# Tuning a minibinder against phosphoglycolate phosphatase

The target was phosphoglycolate phosphatase from Desulfobacterales, an enzyme that removes the phosphate from 2-phosphoglycolate. Its binding site combined a helical surface with neighbouring loops, and a 91-residue minibinder lay against it with two helices.

Target sequence: MKQKITPEAIRVVAFDCDGVMFDTEETNRIYYNTILDRFGMPSLSDEQFRYVHMATVGQALDYLFEGRVDMGEVRAATAAFDYASLIPHMKMEPSLIRVLTTLAPRCKRAIATNRANTMEAVLAFHGLSDLFELVVTSMVVEHPKPAPDQLHKIMDHFDVAAHEILYIGDSTTDQLAAQAAGVPFVAFGNPELTADAHMDSLDEIPPLLGLGNAS

Starting binder: MSEKQRKAEEKFVKQSELLFRRIEEAIEEIKELYKEVKETEEEGDKEKNKKAKEELDEKLDELFQNISDLFNLIGDYEAKMAKIREEERKQ

The predicted pose of the binder on its target:
């Protein structure tokens, strides 16, 4: 770990989208089932789902299709997928809006996501458009996560140092981006990551920062 | 061309140029990884060869994702311009 969390210094809280702001279980199920259906294959069994939910997309596609369908055809199908169709099925983390509201008087709130084109639509559909001061998608930086570019953009935008940002992520990609930027990192729902703190609910953020805990 | 059209066009050009650079970079990395796969096959180092093939597959998946993002960007732009043109005809 490169940084300790200094609660009083944090001026910006940045969130990853998928796996942090939203649970991706149902959207992953729909995604793979749509591809399977295109090739005339049965929907995911429970056993298959347990594997693909934790795997990378590439690993999951190999697992489901290798030896059965030409993988070039599978990749073409994924390239043609309508990702906007998944937005209604995203399940918001239950405490997200409450936490964002609690942070607002003291912290800027930002998103750092590898989503390219759909982030605005996600925010609009789920009623979040006015709750973030900055949204950094993969389309506004030269290199997305695991590169530090998105966190650097947040630093530049708010004129803050790395230690003044708290980044909440759920994946190795997030861990690596935070390490490269020197930003304090919280691992959400993933005990296997190297992080400065670990959480299973976003409600744990305000107490960590000394907010909302006047006892 | 209206100000709304000009702004939409500027955003589209900027974002498409970004995706082209990412595609170009991925292609260059794929070329190097293919070379590494070939070299490790000739050397007989099965562990290095497996790792190089895995990295190559990951970079191919990245390339296809960038291509998908480009197609979606083009489609979104065309839909947005059609909507702007329709709104401006009604004025």
């Amino acid at each position: 770990m490169k940084q300790k969390i200094t609660p009083e210094a944090i001026r910006v809280v940045a969130f990853d989208c998928d796996g942090v702001m939203f649970d991706t279980e149902e959207t992953n199920r729909i995604y793979y089932n749509t591809i399977l259906d295109r090739f005339g294959m049965p929907s995911l069994s429970d056993e298959q789902f347990r594997y693909v939910h934790m795997a990378t997309v590439g690993q999951a596609l190999d697992y489901l299709f290798e030896g059965r369908v030409d993988m070039g055809e599978v990749r073409a199908a994924t390239a043609a997928f309508d990702y906007a169709s998944l937005i209604p099925h995203m399940k918001m983390e239950p405490s997200l809006i409450r936490v964002l509201t609690t942070l607002a008087p003291r912290c800027k709130r930002a998103i750092a996501t590898n989503r390219a084109n759909t982030m605005e639509a996600v925010l609009a559909f789920h009623g979040l458009s006015d709750l973030f001061e900055l949204v950094v998608t993969s389309m506004v930086v030269e290199h997305p996560k695991p590169a530090p570019d998105q966190l650097h953009k947040i630093m530049d935008h708010f004129d803050v140092a790395a230690h003044e940002i708290l980044y909440i992520g759920d994946s190795t990609t997030d861990q690596l981006a935070a390490q490269a930027a020197g930003v304090p990192f919280v691992a959400f729902g993933n005990p296997e990551l190297t992080a400065d703190a670990h959480m299973d609910s976003l409600d744990e953020i305000p107490p960590l920062l000394g907010l909302g805990n006047a006892s | 061309m209206s100000e709304k059209q000009r702004k939409a066009e500027e955003k589209f050009v900027k974002q498409s140029e970004l995706l082209f650079r990412r595609i170009e970079e991925a292609i260059e990395e794929i070329k190097e990884l293919y070379k590494e796969v070939k070299e490790t096959e000739e050397e007989g180092d099965k562990e290095k060869n497996k790792k190089a093939k895995e990295e190559l597959d990951e970079k191919l998946d990245e390339l296809f994702q960038n291509i998908s993002d480009l197609f979606n960007l083009i489609g979104d732009y065309e839909a947005k311009m059609a909507k702007i043109r329709e709104e401006e005809r009604k004025q």

At the outset, the binder's first helix met the target loop around Met139 and Glu142, while its second ran past the target's Arg75, Ala79 and Asn117. Every structure and effect on binding described here was computed, with nothing measured at the bench. Each candidate was built from, and compared with, the best design so far, called the working design.

## 1. Positions 15 and 18

The binder bearing p.Gln15Phe and p.Leu18Val was predicted to underperform the working design. Both original residues had rested against the target's Met139, with Leu18 also reaching Glu142. Phenylalanine added bulk and valine shortened the reach, so either could have spoiled the fit. The candidate could not be placed reliably, leaving its new contacts unknown.

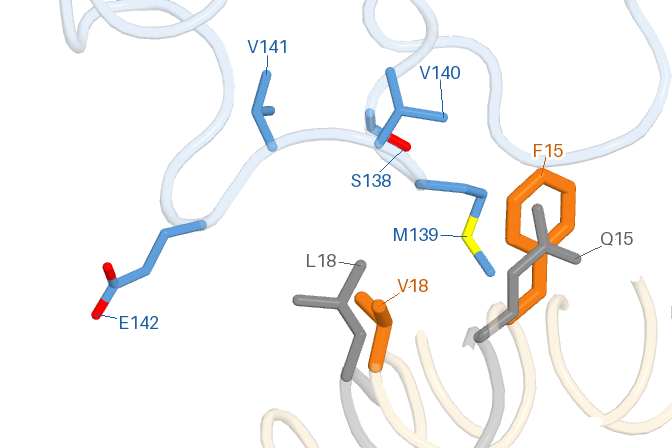
The binder's p.Gln15Phe and p.Leu18Val near target Met139 and Glu142, with old side chains gray, new ones orange and target residues blue. The close-ups each come from a single predicted structure, whose polar contacts are dashed; the text follows the consensus of the predictions, so the two can differ.

## 2. Positions 15 and 57

In the predictions, p.Gln15Tyr with p.Asp57Tyr appeared to compromise binding severely. Gln15 had lain against the target's Met139, while Asp57 only grazed its Arg75. Large rings may have crowded either spot, but no dependable pose emerged to show which.

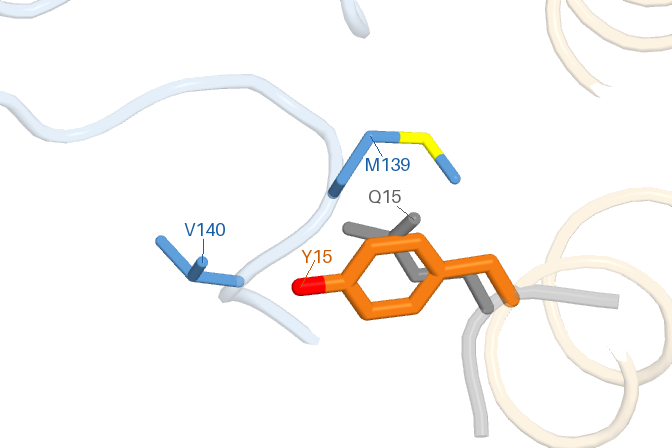
The binder's p.Gln15Tyr beside target Met139 and Val140.

## 3. Positions 15, 61, 72 and 76

After p.Gln15Met, p.Asp61Phe, p.Asn72Gln and p.Asp76Asn, the binder was expected to lose affinity. Asp61 had formed a salt bridge with the target's Arg75, which phenylalanine could not reproduce. Gln15 had touched the target's Met139, while Asn72 and Asp76 only skimmed the surface near its Asn117. With the pose uncertain, the loss could not be traced to one substitution.

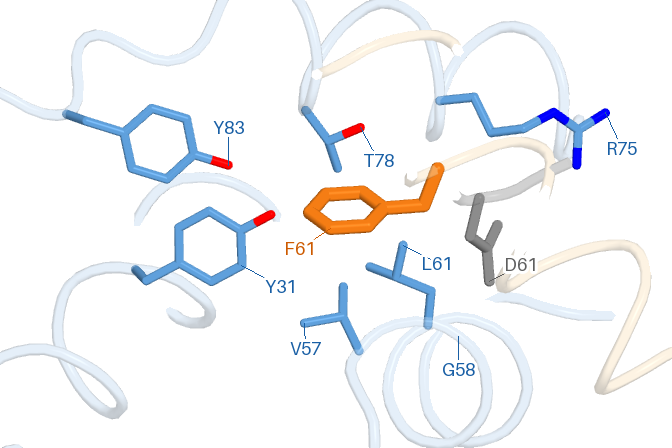
The binder's p.Asp61Phe among target Val57, Arg75 and Thr78.

## 4. Positions 19 and 22

The modelled effect of p.Leu19Val and p.Arg22Met was strongly negative. The binder's Arg22 had hydrogen-bonded to the backbone of the target's Ser138, Val141 and Glu142 and leaned on its Pro144. Arginine's guanidinium group can donate to several carbonyls at once, something methionine cannot do. Valine also shortened a side chain that had met the target's Met139. No trustworthy pose was found.

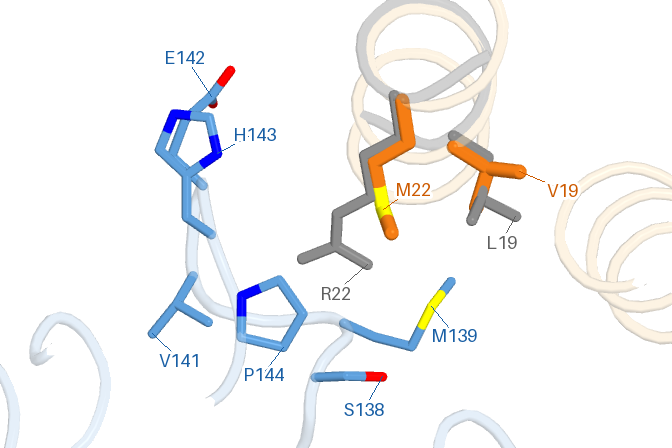
The binder's p.Arg22Met and p.Leu19Val, overlaid on the earlier pose beside the target loop from Ser138 to Pro144.

## 5. Positions 15 and 22

As far as predicted binding went, p.Gln15Val with p.Arg22Ala was highly detrimental. Alanine had neither the donors nor the length with which Arg22 had held the target loop, and valine offered less reach toward the target's Met139. The placement was unresolved, but a second steep drop on replacing Arg22 suggested that it served as an anchor.

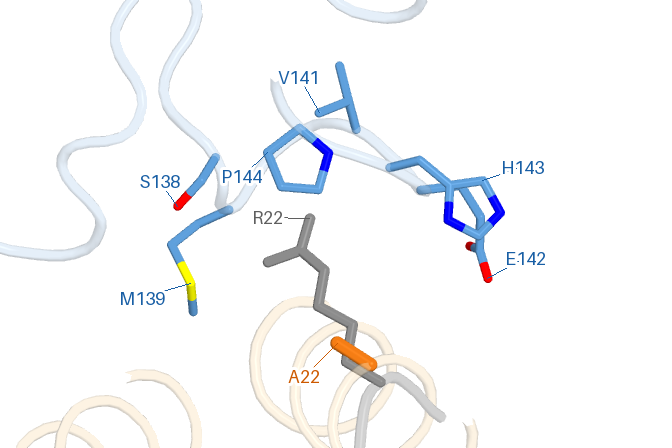
The binder's p.Arg22Ala, superimposed on the earlier pose near target Ser138, Val141 and Glu142.

## 6. Positions 15, 18, 64 and 73

The binder bearing p.Gln15Glu, p.Leu18Ile, p.Phe64Leu and p.Leu73Asn did worse than the working design in the calculations. Gln15, Leu18 and, faintly, Leu73 had bordered the target's Met139, and Phe64 had rested on its Arg75. Added charge and polarity beside methionine may have been unwelcome, as may the loss of a flat ring against arginine. The pose was too doubtful to tell.

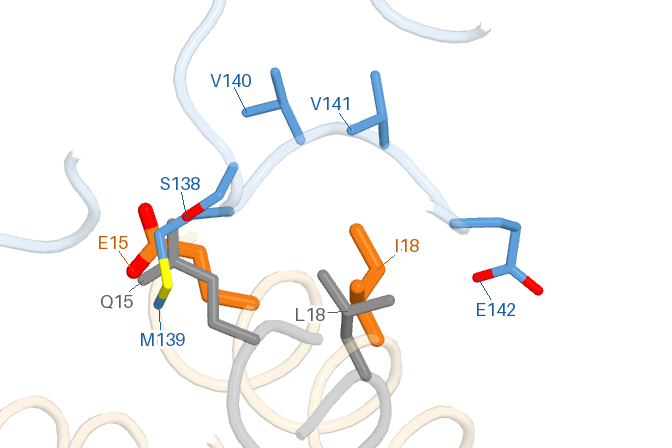
The binder's p.Leu18Ile and p.Gln15Glu near target Met139 and Glu142.

## 7. Positions 18, 19, 22 and 73

Computationally, p.Leu18Ala, p.Leu19Ile, p.Arg22Phe and p.Leu73Ser appeared to weaken binding sharply. These substitutions shrank or reshaped the leucines around the target's Met139 and gave position 22 a ring unable to hydrogen-bond to the loop backbone. Both packing and polar anchoring probably suffered, though no reliable complex was obtained.

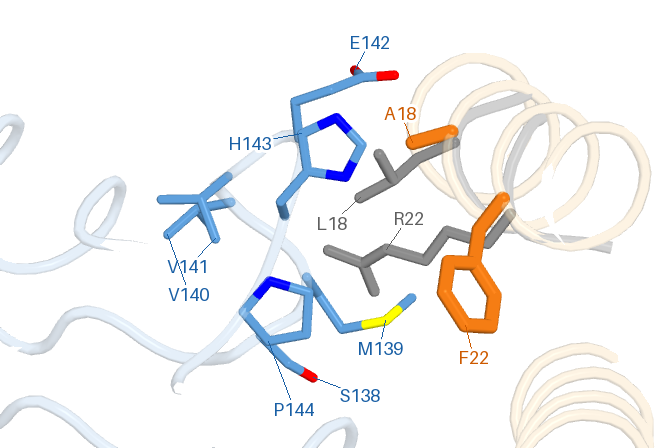
The binder's p.Arg22Phe and p.Leu18Ala, laid over the earlier pose near target Met139, Glu142 and Pro144.

## 8. Positions 65 and 68

After p.Gln65His and p.Ser68Gly, predicted affinity was about level with the working design, which was retained. Histidine brushed the target's Tyr83 just as glutamine had. Ser68 had touched the target's Ala79 and hydrogen-bonded to its backbone, whereas glycine hardly reached it. That hydrogen bond therefore seemed dispensable.

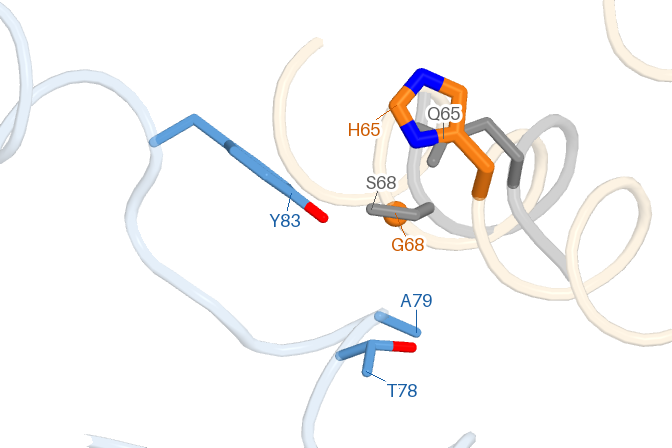
The binder's p.Ser68Gly and p.Gln65His beside target Ala79 and Tyr83.

## 9. Positions 57, 64, 68 and 69

The computed effect of p.Asp57Tyr, p.Phe64Leu, p.Ser68Met and p.Asp69Gly was heavily negative. Tyrosine and methionine added bulk where small residues had faced the target's Arg75 and Ala79. Leucine replaced the ring on Arg75, and glycine removed a side chain that had met the target's Ala116. Any of these could have unsettled the second helix, and the binder's position remained uncertain.

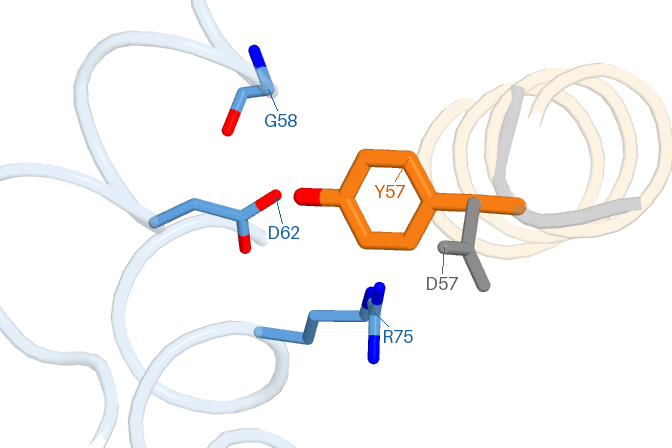
The binder's p.Asp57Tyr, overlaid on the earlier pose near target Gly58, Asp62 and Arg75.

## 10. Positions 57 and 61

For predicted binding, p.Asp57Asn with p.Asp61Gln was highly beneficial, and this candidate became the working design. Where Asp57 had merely grazed the target's Arg75, Asn57 hydrogen-bonded to it, to Asp62 and to the Gly58 backbone. Gln61 gave up the salt bridge to Arg75 but settled against the target's Val57 and Gly58 and hydrogen-bonded to Thr78. The binder's Glu58 also engaged the target's Thr56, while its Asp69 lost a backbone hydrogen bond to Asn117.

Amides both donate and accept hydrogen bonds, which plausibly suited this mixed patch better than carboxylates did, especially beside the target's acidic Asp62. The two substitutions were not separated, so they shared the credit.

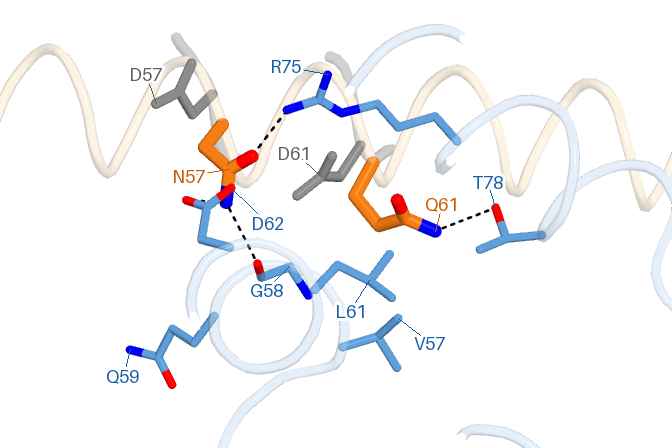
The binder's p.Asp61Gln and p.Asp57Asn among target Val57, Gly58, Asp62, Arg75 and Thr78.

## 11. Positions 64 and 68

The binder bearing p.Phe64Tyr and p.Ser68Gly was predicted to outperform the working design and replaced it. Tyr64 covered the target's Arg75, Ala76 and Ala79, as Phe64 had by this stage. Gly68 again gave up the hydrogen bond to Ala79, and the binder's Asp69 slipped off the target's Ala116. These contacts did not explain the gain. Candidate 8 hinted that glycine was simply tolerated, but tyrosine was never tried alone.

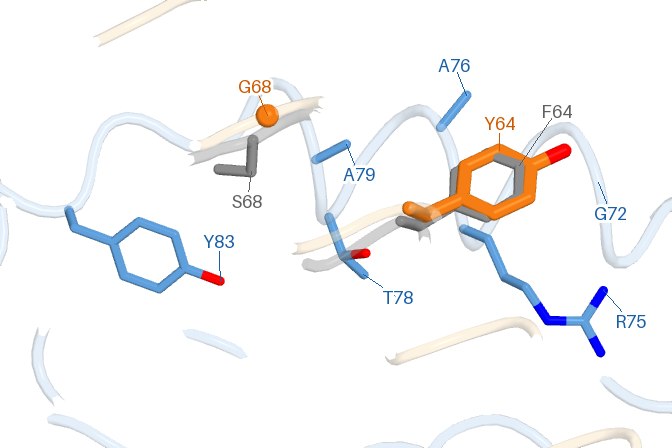
The binder's p.Phe64Tyr and p.Ser68Gly against target Arg75, Ala76 and Ala79.

## 12. Positions 58 and 61

In the model, p.Glu58Ser with p.Gln61Tyr appeared to compromise binding. Glu58 had hydrogen-bonded to the target's Thr56 and the Gln59 backbone, whereas the shorter serine made no lasting contact. Tyr61 lay against the target's Val57 and Leu61 but lost the hydrogen bond to Thr78. The binder's Gln65 picked up that bond, and its Tyr64 left Ala79. The new packing apparently did not make up for the disrupted polar network.

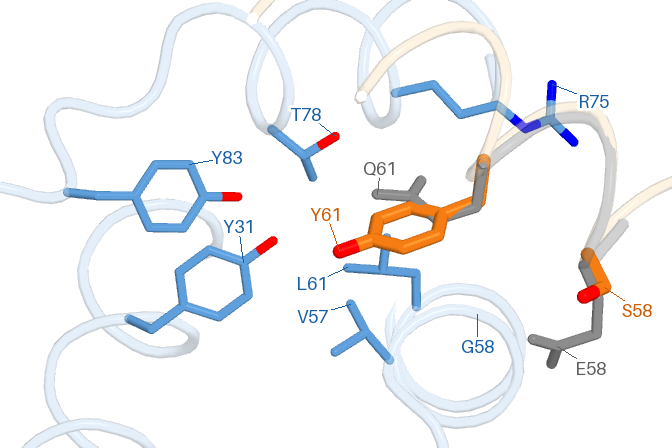
The binder's p.Gln61Tyr and p.Glu58Ser near target Val57, Leu61 and Thr78.

## 13. Positions 7, 60, 71 and 76

After p.Lys7Glu, p.Leu60Gln, p.Phe71Ile and p.Asp76Leu, the binder showed a predicted gain in affinity, and all four were carried forward. Gln60 kept leucine's packing against the target's Arg75 and added a hydrogen bond, as an amide oxygen readily can with arginine. Leu76 rested on the target's Asn117, which aspartate had scarcely reached. The binder's Asp69 regained its contacts with Ala116 and Asn117, and its Leu73 closed onto Met139. Positions 7 and 71 had no persistent target contact before or after, so the direct changes at 60 and 76 were the likelier contributors.

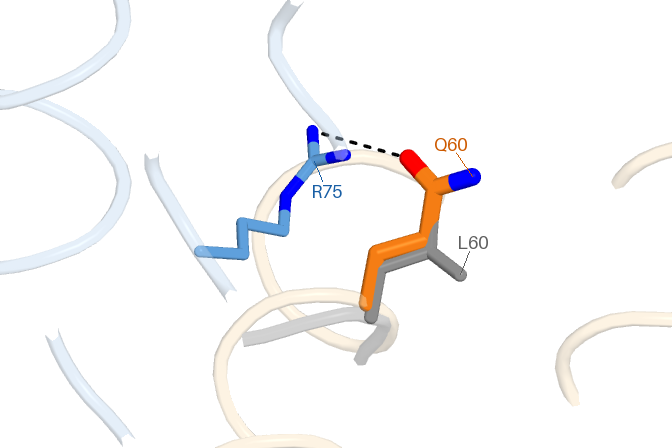
The binder's p.Leu60Gln beside target Arg75.

## 14. Positions 64, 65, 73 and 76

The expected effect of p.Tyr64Glu, p.Gln65Arg, p.Leu73Arg and p.Leu76Ile was strongly negative. Charged residues replaced the ring over the target's Arg75, the amide bonded to its Tyr83 and the leucine against its Met139, while isoleucine reshaped the contact with Asn117. Burying charge at packed positions is often costly, although no credible pose was available to confirm that here.

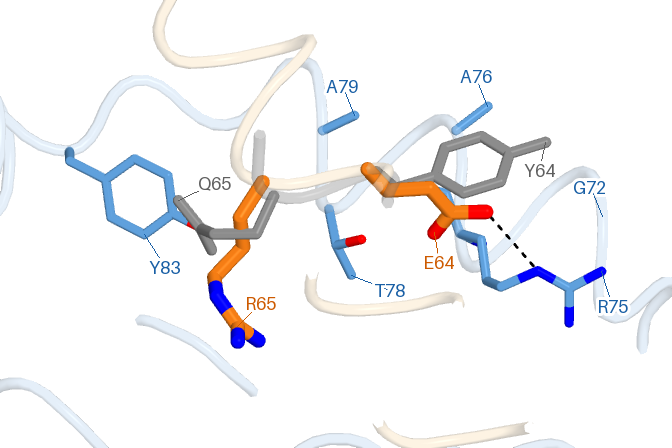
The binder's p.Tyr64Glu and p.Gln65Arg near target Arg75, Ala79 and Tyr83.

## 15. Positions 15, 21, 22 and 64

As far as modelled binding went, the combination of p.Gln15Met, p.Arg21Val, p.Arg22Glu and p.Tyr64His was very detrimental. Valine could not keep Arg21's salt bridge to the target's Glu142. Glutamate at 22 would have brought negative charge to that same residue and to the loop's carbonyls. The contacts with the target's Met139 and Arg75 were also put at risk by methionine and the smaller histidine ring. The pose could not be established.

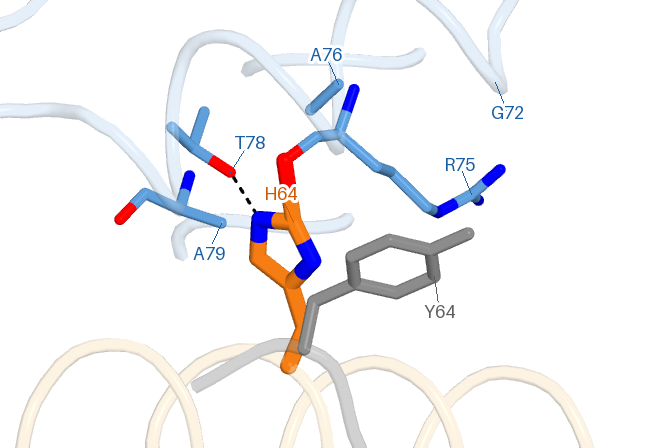
The binder's p.Tyr64His beside target Arg75, Ala76 and Ala79.

## What this target wants from a binder

The best design was candidate 13, which had a confidently modelled interface and was predicted to bind far better than the start. It carried p.Lys7Glu, p.Asp57Asn, p.Leu60Gln, p.Asp61Gln, p.Phe64Tyr, p.Ser68Gly, p.Phe71Ile and p.Asp76Leu.

Final binder: MSEKQREAEEKFVKQSELLFRRIEEAIEEIKELYKEVKETEEEGDKEKNKKAKEELNEKQQELYQNIGDLINLIGLYEAKMAKIREEERKQ

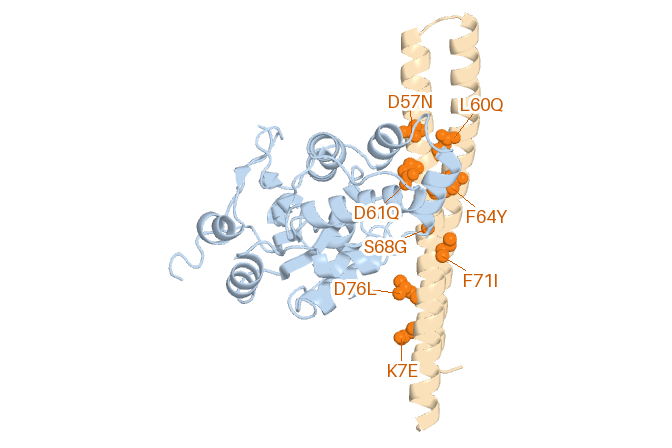
The final complex, with the target pale blue, the binder pale orange and side chains that differ from the start as orange spheres.

On the binder's first helix, the predictions favored keeping Arg22 against the target loop's backbone, Arg21 paired with Glu142, and Gln15, Leu18 and Leu19 around Met139. Every candidate that replaced Arg22 fared far worse, though each also carried other substitutions.

On the second helix, they favored neutral amides at 57, 60 and 61 for the target's patch around Gly58, Asp62, Arg75 and Thr78, with Glu58 reaching Thr56. The rest of that face did best with tyrosine at 64 over Arg75, Gln65 toward Tyr83, a small residue at 68, Asp69 by Ala116 and Asn117, and leucines at 73 and 76 against Met139 and Asn117.

Bearing in mind that substitutions always came in groups, the predictions argued against aromatic rings at binder positions 15, 57 and 61, smaller side chains at 64, and added charge or trimmed leucines around the target's Met139.